Mutating a nanobody against a Spartinivicinus DUF503 protein

The target is a DUF503 domain-containing protein from Spartinivicinus: MVIQLLTLFFHLPGCRSLKEKRSRLGGLKDKFGRVTNVAITESDFHDLHQQAEWSVIIMAKDQSTVDRIIAQLELTIDQLDVLLIKITRERL

The binder starts as this nanobody: QVQLQESGGGLVQAGGSLRLSCAASGSKASRYPMGWYRQAPGKEREFVAGISRDGSTKYADSVKGRFTISRDNAKNTVYLQMNSLKPEDTAVYYCAVFSTFLSLETAIKLGLALYWGQGTQVTVSS

Here is the predicted structure of the unmutated complex.
């Protein structure tokens, strides 16, 4: 059993409201929020328009399954109107 | 987003050479490691060669010494020079863009790419 925590740090250039922020980032929750072995939530900077921190926990039987989900996450992020500044990974 | 366009495939006699090109377009195209996979009829897609952002290269054992991967960052284009071609090199060759969240080694091992090209056929006759 592998459990990994990813922390994603975003900058949202030109974002002027919390509504716009949620719209730019909503694809993450839409894509991964219903996956039973993935938990995802905004974890900091809730009131800032141009910054976001999201936390993702992935639980799977092996590291290769976790890595496939990470690649899907990266592809989803690449399609969003945000800049990923930093990602950290921690095995729990 | 990244879009990939391969070119340079074709028919060649054994012992011959071909040069494949893969042009990447999109605002983020230069940020990714890139490479080539191939798939022969009835076989699984297999890694051929990869090149990281800094120019570091990796090759499958079956092509070492015969194939050379290179990158022109100004044109966002990756090349595969294929020399001393053999009939077993016959396959559809796919350009790929690899993850930056995973190591290149892990992405290659798992056959994971963020984006794939449409493929170009290489046929080596004996």
């Amino acid at each position: 059993m592998v459990i990994q925590l990813l922390t994603l740090f975003f900058h949202l250039p030109g974002c002027r409201s919390l509504k716009e922020k949620r719209s730019r980032l909503g694809g993450l929750k839409d894509k991964f929020g219903r996956v039973t072995n993935v938990a995802i939530t905004e974890s900091d900077f809730h009131d800032l328009h141009q910054q976001a921190e999201w936390s993702v926990i992935i639980m799977a039987k092996d590291q290769s399954t976790v890595d496939r989900i990470i690649a899907q996450l990266e592809l989803t992020i690449d399609q969003l109107d945000v800049l990923l500044i930093k990602i950290t990974r921690e095995r729990l | 987003q990244v879009q990939l366009q391969e070119s340079g495939g074709g028919l060649v006699q054994a012992g011959g050479s071909l040069r494949l090109s893969c042009a990447a377009s999109g605002s983020k195209a230069s940020r990714y490691p890139m490479g080539w996979y191939r798939q022969a009829p009835g076989k699984e897609r297999e890694f051929v060669a990869g090149i990281s952002r800094d120019g570091s290269t990796k090759y499958a054992d079956s092509v070492k010494g015969r194939f050379t991967i290179s990158r022109d960052n100004a044109k966002n284009t990756v090349y595969l020079q294929m020399n001393s071609l053999k009939p077993e090199d016959t396959a559809v060759y796919y350009c790929a863009v690899f993850s930056t969240f995973l190591s290149l080694e892990t992405a290659i091992k798992l056959g994971l790419a963020l984006y794939w090209g449409q493929g170009t056929q290489v046929t080596v006759s004996s």

The site is mostly helical, running from target Ser64 to Gln79, with an adjoining loop (Leu80 to Val82) and strand residues Leu84, Ile87 and Arg89. Acidic Asp67, Glu74 and Asp78 lie among hydrophobic Ile70, Leu75 and Ile77. The nanobody meets this surface with its CDR3 and CDR1 loops. Numbering is sequential along each chain.

No measurements support the structures or outcomes here; all are computed predictions. Each variant is made from the running best and compared with it, and mutations carry forward only where stated.

1. What follows from mutating leucine 114 to glutamine, where CDR3 rests against target Glu74 and Leu75? The predicted effect is strongly negative. Gln114 trades those contacts for a hydrogen bond to the backbone of target Ala71, probably poor compensation for the lost nonpolar packing.

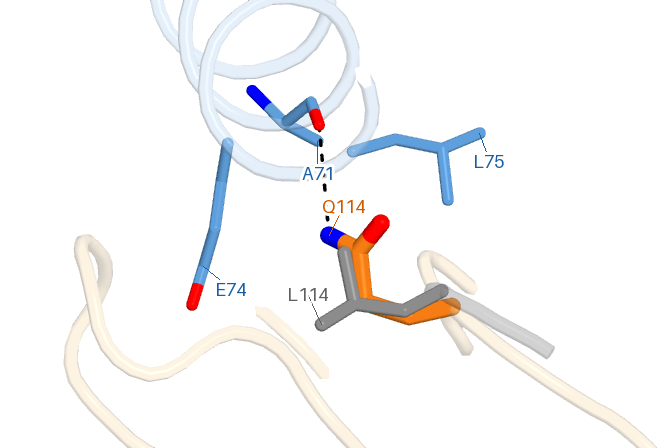
Leucine 114 to glutamine, with the old side chain gray, the new one orange, and target Ala71, Glu74 and Leu75 blue. The close-ups each come from a single predicted structure, whose polar contacts are dashed; the text follows the consensus of the predictions, so the two can differ.

2. How does leucine 110 to threonine fare, at a CDR3 position touching target Ser64 and Asp67? This variant is far inferior by the score. Thr110 makes no lasting contact, although binder Leu112 now reaches target Asp67. Threonine is probably too short to cover this end of the helix.

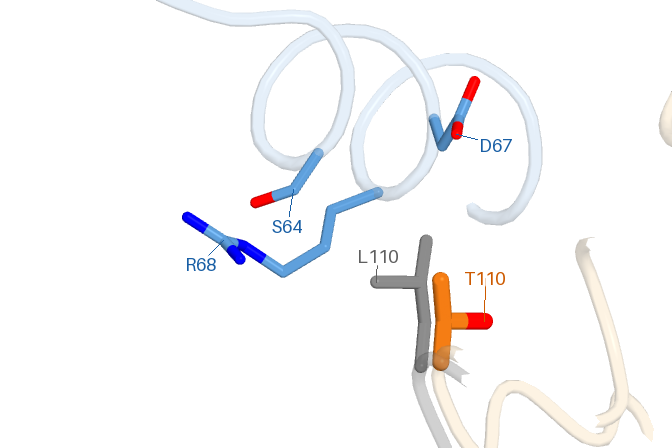
Leucine 110 to threonine, with target Ser64, Asp67 and Arg68.

3. In CDR1, what happens when tyrosine 32 to lysine replaces a hydrogen-bond partner of target Asp78? The predicted effect is positive, and the mutation is kept. Lys32 forms salt bridges with target Glu74 and Asp78, while binder Lys28 gains packing on target Asp78 and hydrogen bonds to the backbone there and at Leu80. A positive charge appears to suit this acidic patch.

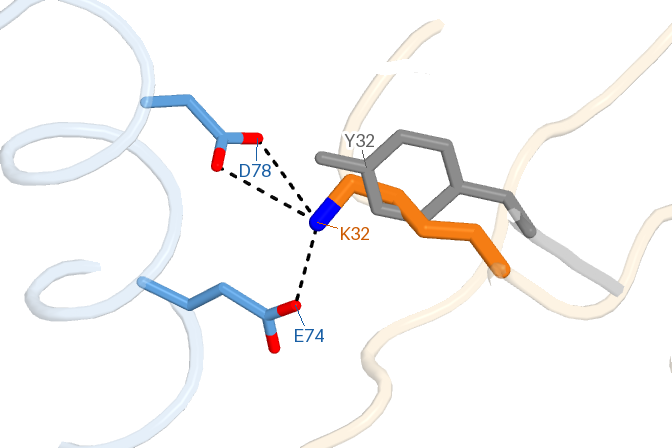
Tyrosine 32 to lysine, with target Glu74 and Asp78.

4. What about serine 99 to proline, where the CDR3 serine hydrogen-bonds to target Glu74? Superior by the score, this variant becomes the running best. Pro99 only grazes target Ala71 and Glu74, and binder Leu114 loses a contact with that alanine. These contacts do not explain the gain, though proline may stiffen the loop in a useful shape.

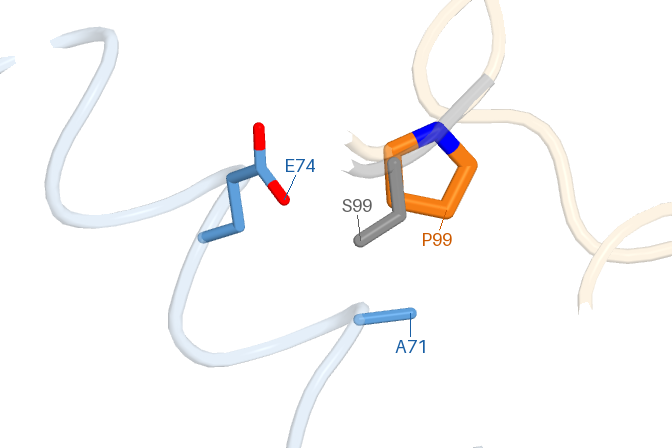
Serine 99 to proline, with target Ala71 and Glu74.

5. Binder Leu102 in CDR3 touches target Asp67 and Ile70, and binder Leu110 touches target Ser64 and Asp67. What comes of pairing leucine 102 to tyrosine with leucine 110 to methionine? The predicted effect is large and negative. No reliable bound arrangement emerges, and this variant alone cannot separate the two mutations.

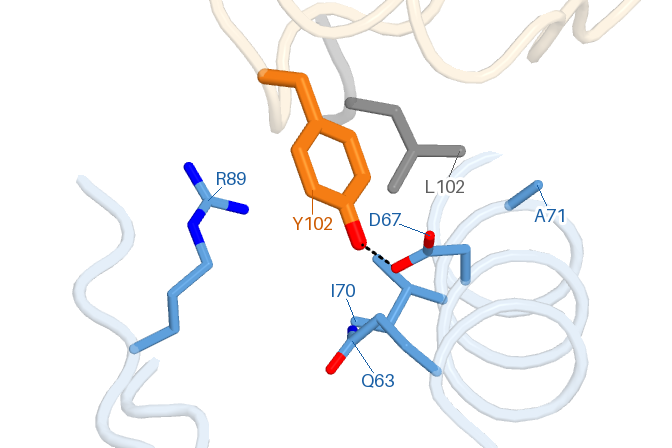
Leucine 102 to tyrosine, with target Gln63, Asp67, Ile70, Ala71 and Arg89.

6. What does leucine 102 to aspartate do at that contact with target Asp67 and Ile70? The variant is inferior by the score. Asp102 gains a salt bridge to target Arg89 but leaves Ile70 and sits against the like-charged Asp67. Repulsion and lost hydrophobic contact probably outweigh the bridge.

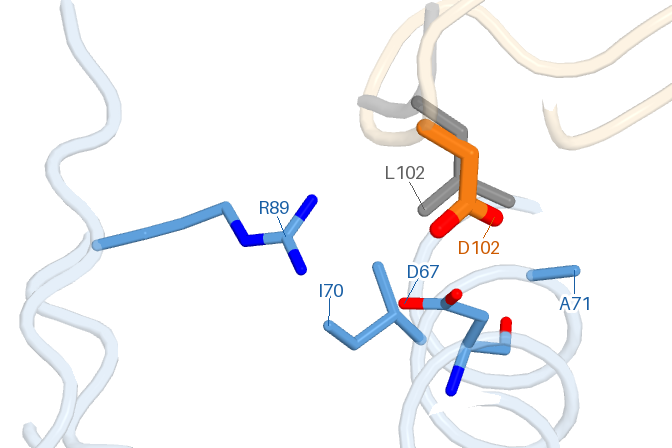
Leucine 102 to aspartate, with target Asp67, Ile70, Ala71 and Arg89.

7. And leucine 102 to tyrosine alone, again replacing the side chain that meets target Asp67 and Ile70? The predicted effect is strongly negative. The nanobody's placement is again uncertain, so tyrosine is enough to cause the setback without methionine at binder position 110.

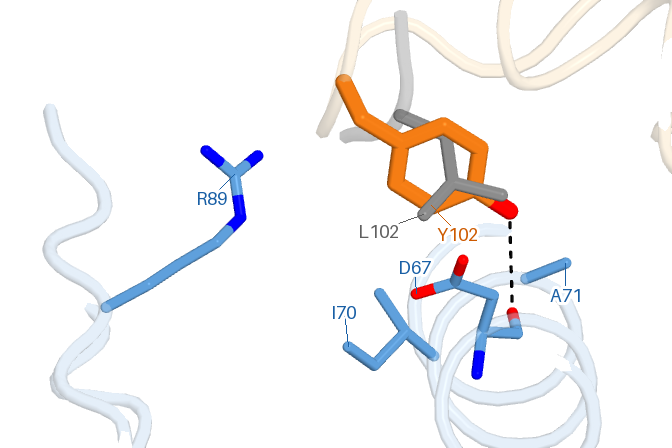
Leucine 102 to tyrosine, with target Asp67, Ile70, Ala71 and Arg89.

8. How does leucine 102 to tryptophan fare in the same spot against target Asp67 and Ile70? By the score, it is inferior to the running best. Trp102 lies against target Asp67 and Ala71 and hydrogen-bonds to the Asp67 backbone. Some contacts appear elsewhere, but binder Phe101 loses hold of target Ile70 and Glu74, suggesting that the bulky ring displaces its neighbor.

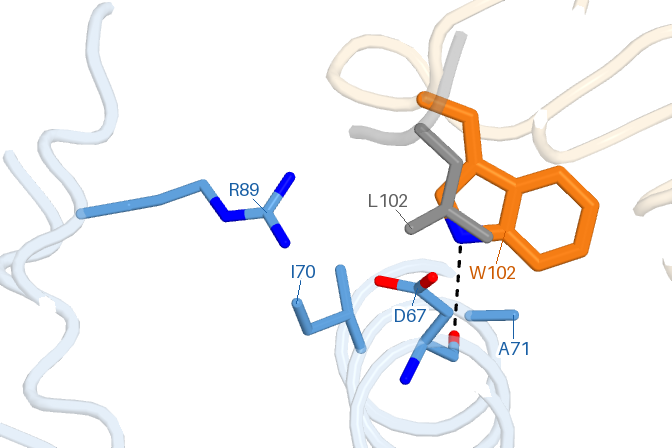
Leucine 102 to tryptophan, with target Asp67, Ile70, Ala71 and Arg89.

9. Binder Phe101 in CDR3 nestles among target Ile70, Glu74, Ile77, Leu84 and Ile87, with backbone hydrogen bonds to Glu74 and Arg89, while binder Leu114 covers target Glu74 and Leu75. What if phenylalanine 101 to histidine accompanies leucine 114 to aspartate? The result is far inferior by the score. The complex cannot be modelled with confidence. Making two hydrophobic contacts polar is a plausible cause, but each mutation's share is unknown.

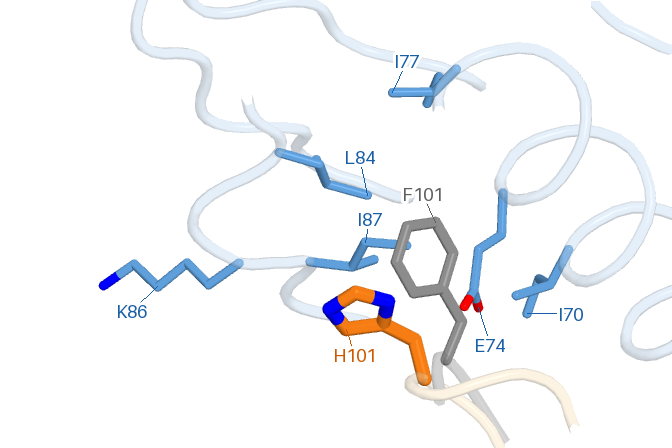
Phenylalanine 101 to histidine, with target Ile70, Glu74, Ile77, Leu84, Lys86 and Ile87.

10. Binder Lys28 in CDR1 leans on target Asp78 and hydrogen-bonds to the target backbone at Ile77, Asp78, Leu80 and Val82, whereas Arg53 in CDR2 has no stable contact. What do lysine 28 to arginine and arginine 53 to valine do together? Their predicted effect is positive, and both carry forward. Arg28 keeps those contacts except the bond to target Ile77, and Val53 stays off the interface, so the contacts leave the gain unexplained.

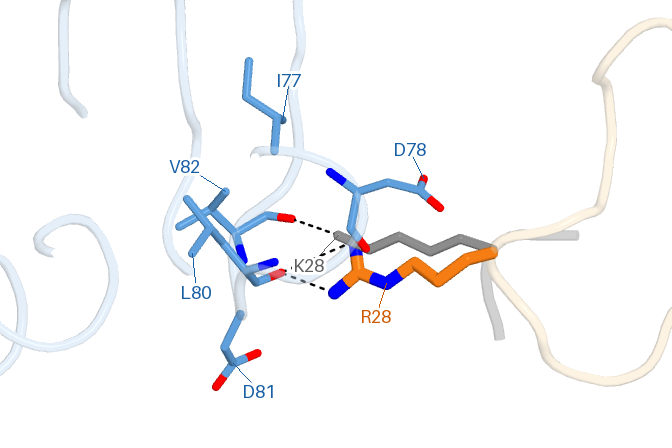
Lysine 28 to arginine, with target Ile77, Asp78, Leu80, Asp81 and Val82.

11. What of arginine 31 to isoleucine in CDR1 with lysine 58 to asparagine in CDR2, where neither original residue steadily touches the target? The predicted effect is about neutral, and the running best stands. Neither replacement engages the target, which may be why, although binder Arg28 adds a bond to the target Ile77 backbone and binder Lys32 regains a lapsed salt bridge to target Glu74.

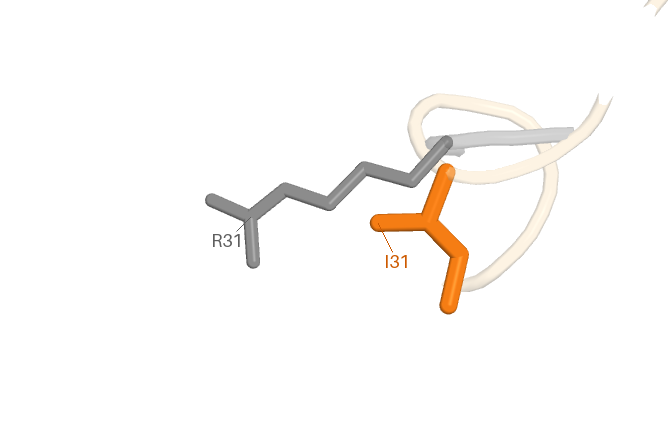
Arginine 31 to isoleucine, with no target residue near enough to draw.

12. Binder Arg28 touches target Asp78 and bonds to the backbone of Asp78, Leu80 and Val82, and binder Leu114 meets target Glu74 and Leu75. How do arginine 28 to leucine and leucine 114 to asparagine fare? Together they have a negative predicted effect. Leu28 keeps only the packing on target Asp78, while Asn114 touches target Leu75 and bonds to the Ala71 backbone. Lost hydrogen bonds at 28, reduced nonpolar packing at 114, or both may be responsible.

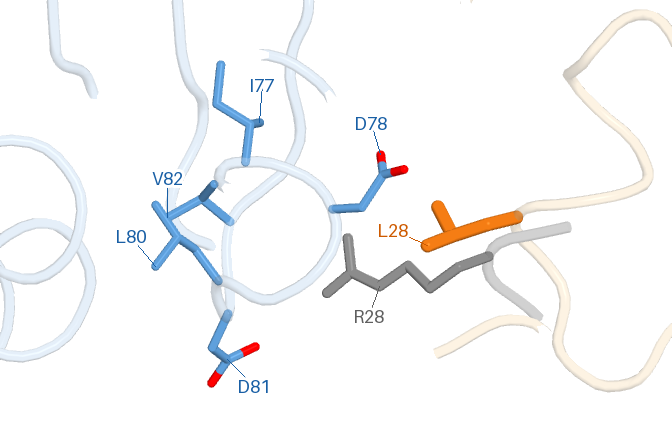
Arginine 28 to leucine, with target Ile77, Asp78, Leu80, Asp81 and Val82.

13. What happens with leucine 112 to glycine, where CDR3 lies against target Arg68? The score marks this variant as far inferior. Gly112 has no persistent contact. Removing the side chain probably costs packing and may also loosen the loop.

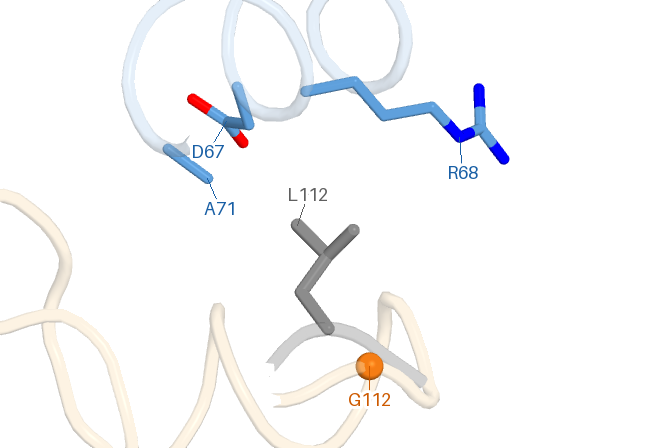
Leucine 112 to glycine, with target Asp67, Arg68 and Ala71.

14. What does alanine 29 to valine do at a CDR1 position without regular target contact? The variant is roughly level by the score and is not kept. Val29 also stays clear of the target. Binder Arg28 reaches the target Ile77 backbone and binder Lys32 pairs with target Glu74, apparently to little effect.

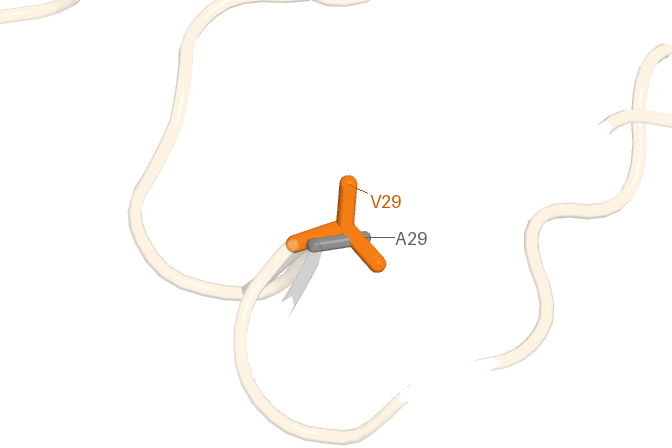
Alanine 29 to valine, with no target residue near enough to draw.

15. What about arginine 28 to lysine, where the arginine touches target Asp78 and bonds to the backbone of Asp78, Leu80 and Val82? The predicted effect is essentially neutral, and arginine stays. Lys28 makes the same contacts, so either donor seems to serve. This hints that binder Val53 contributes to the gain in variant 10, by a route the contacts do not reveal.

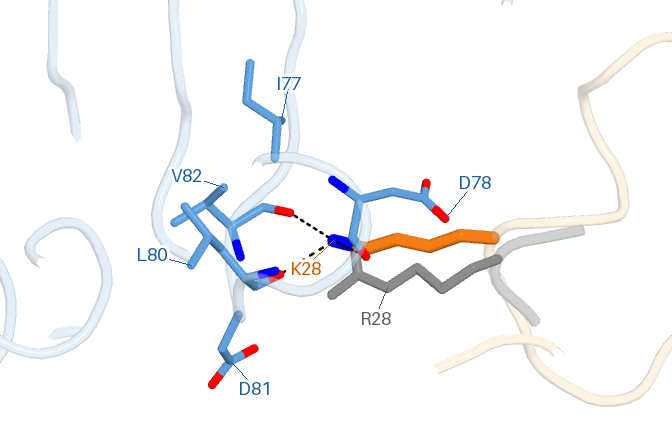
Arginine 28 to lysine, with target Ile77, Asp78, Leu80, Asp81 and Val82.

16. On the current running best, how does leucine 102 to tyrosine fare at the contact with target Asp67 and Ile70? It is far inferior by the score. Tyr102 touches both residues and hydrogen-bonds to Asp67, but binder Thr106 loses target Asp67 and binder Leu110 loses target Ser64. The ring may fit only by disturbing nearby CDR3 packing.

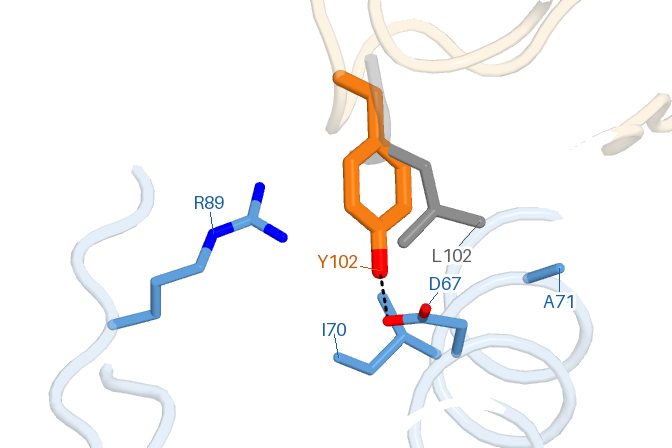
Leucine 102 to tyrosine, with target Asp67, Ile70, Ala71 and Arg89.

The overall best is variant 10, far superior to the start by the score and with a confidently predicted interface. It carries lysine 28 to arginine, tyrosine 32 to lysine, arginine 53 to valine and serine 99 to proline.

Its sequence is: QVQLQESGGGLVQAGGSLRLSCAASGSRASRKPMGWYRQAPGKEREFVAGISVDGSTKYADSVKGRFTISRDNAKNTVYLQMNSLKPEDTAVYYCAVFPTFLSLETAIKLGLALYWGQGTQVTVSS

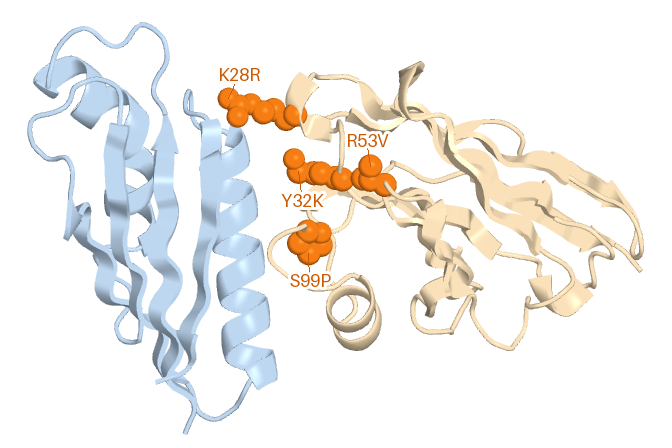
The final complex, with the target pale blue, the binder pale orange and side chains that differ from the start as orange spheres.

Against this target, the predictions favor a hydrophobic CDR3 beside a positively charged CDR1. Binder Phe101 covers the nonpolar patch between helix and strand, and leucines 102, 110, 112 and 114 line the helix. Binder Thr100 and Tyr115, never varied, hydrogen-bond to target Glu74 and Asp78 respectively. In CDR1, the favored residues are lysine at 32, facing target Asp78, and arginine or lysine at 28, bonding to the target backbone where the helix ends. Proline is favored at binder position 99, and possibly valine at 53.

The predictions argue against aromatic or acidic replacements at binder position 102, shorter side chains at 110 and 112, and polar ones at 114. At 102 and 114, no new hydrogen bond or salt bridge makes up for losing the leucine.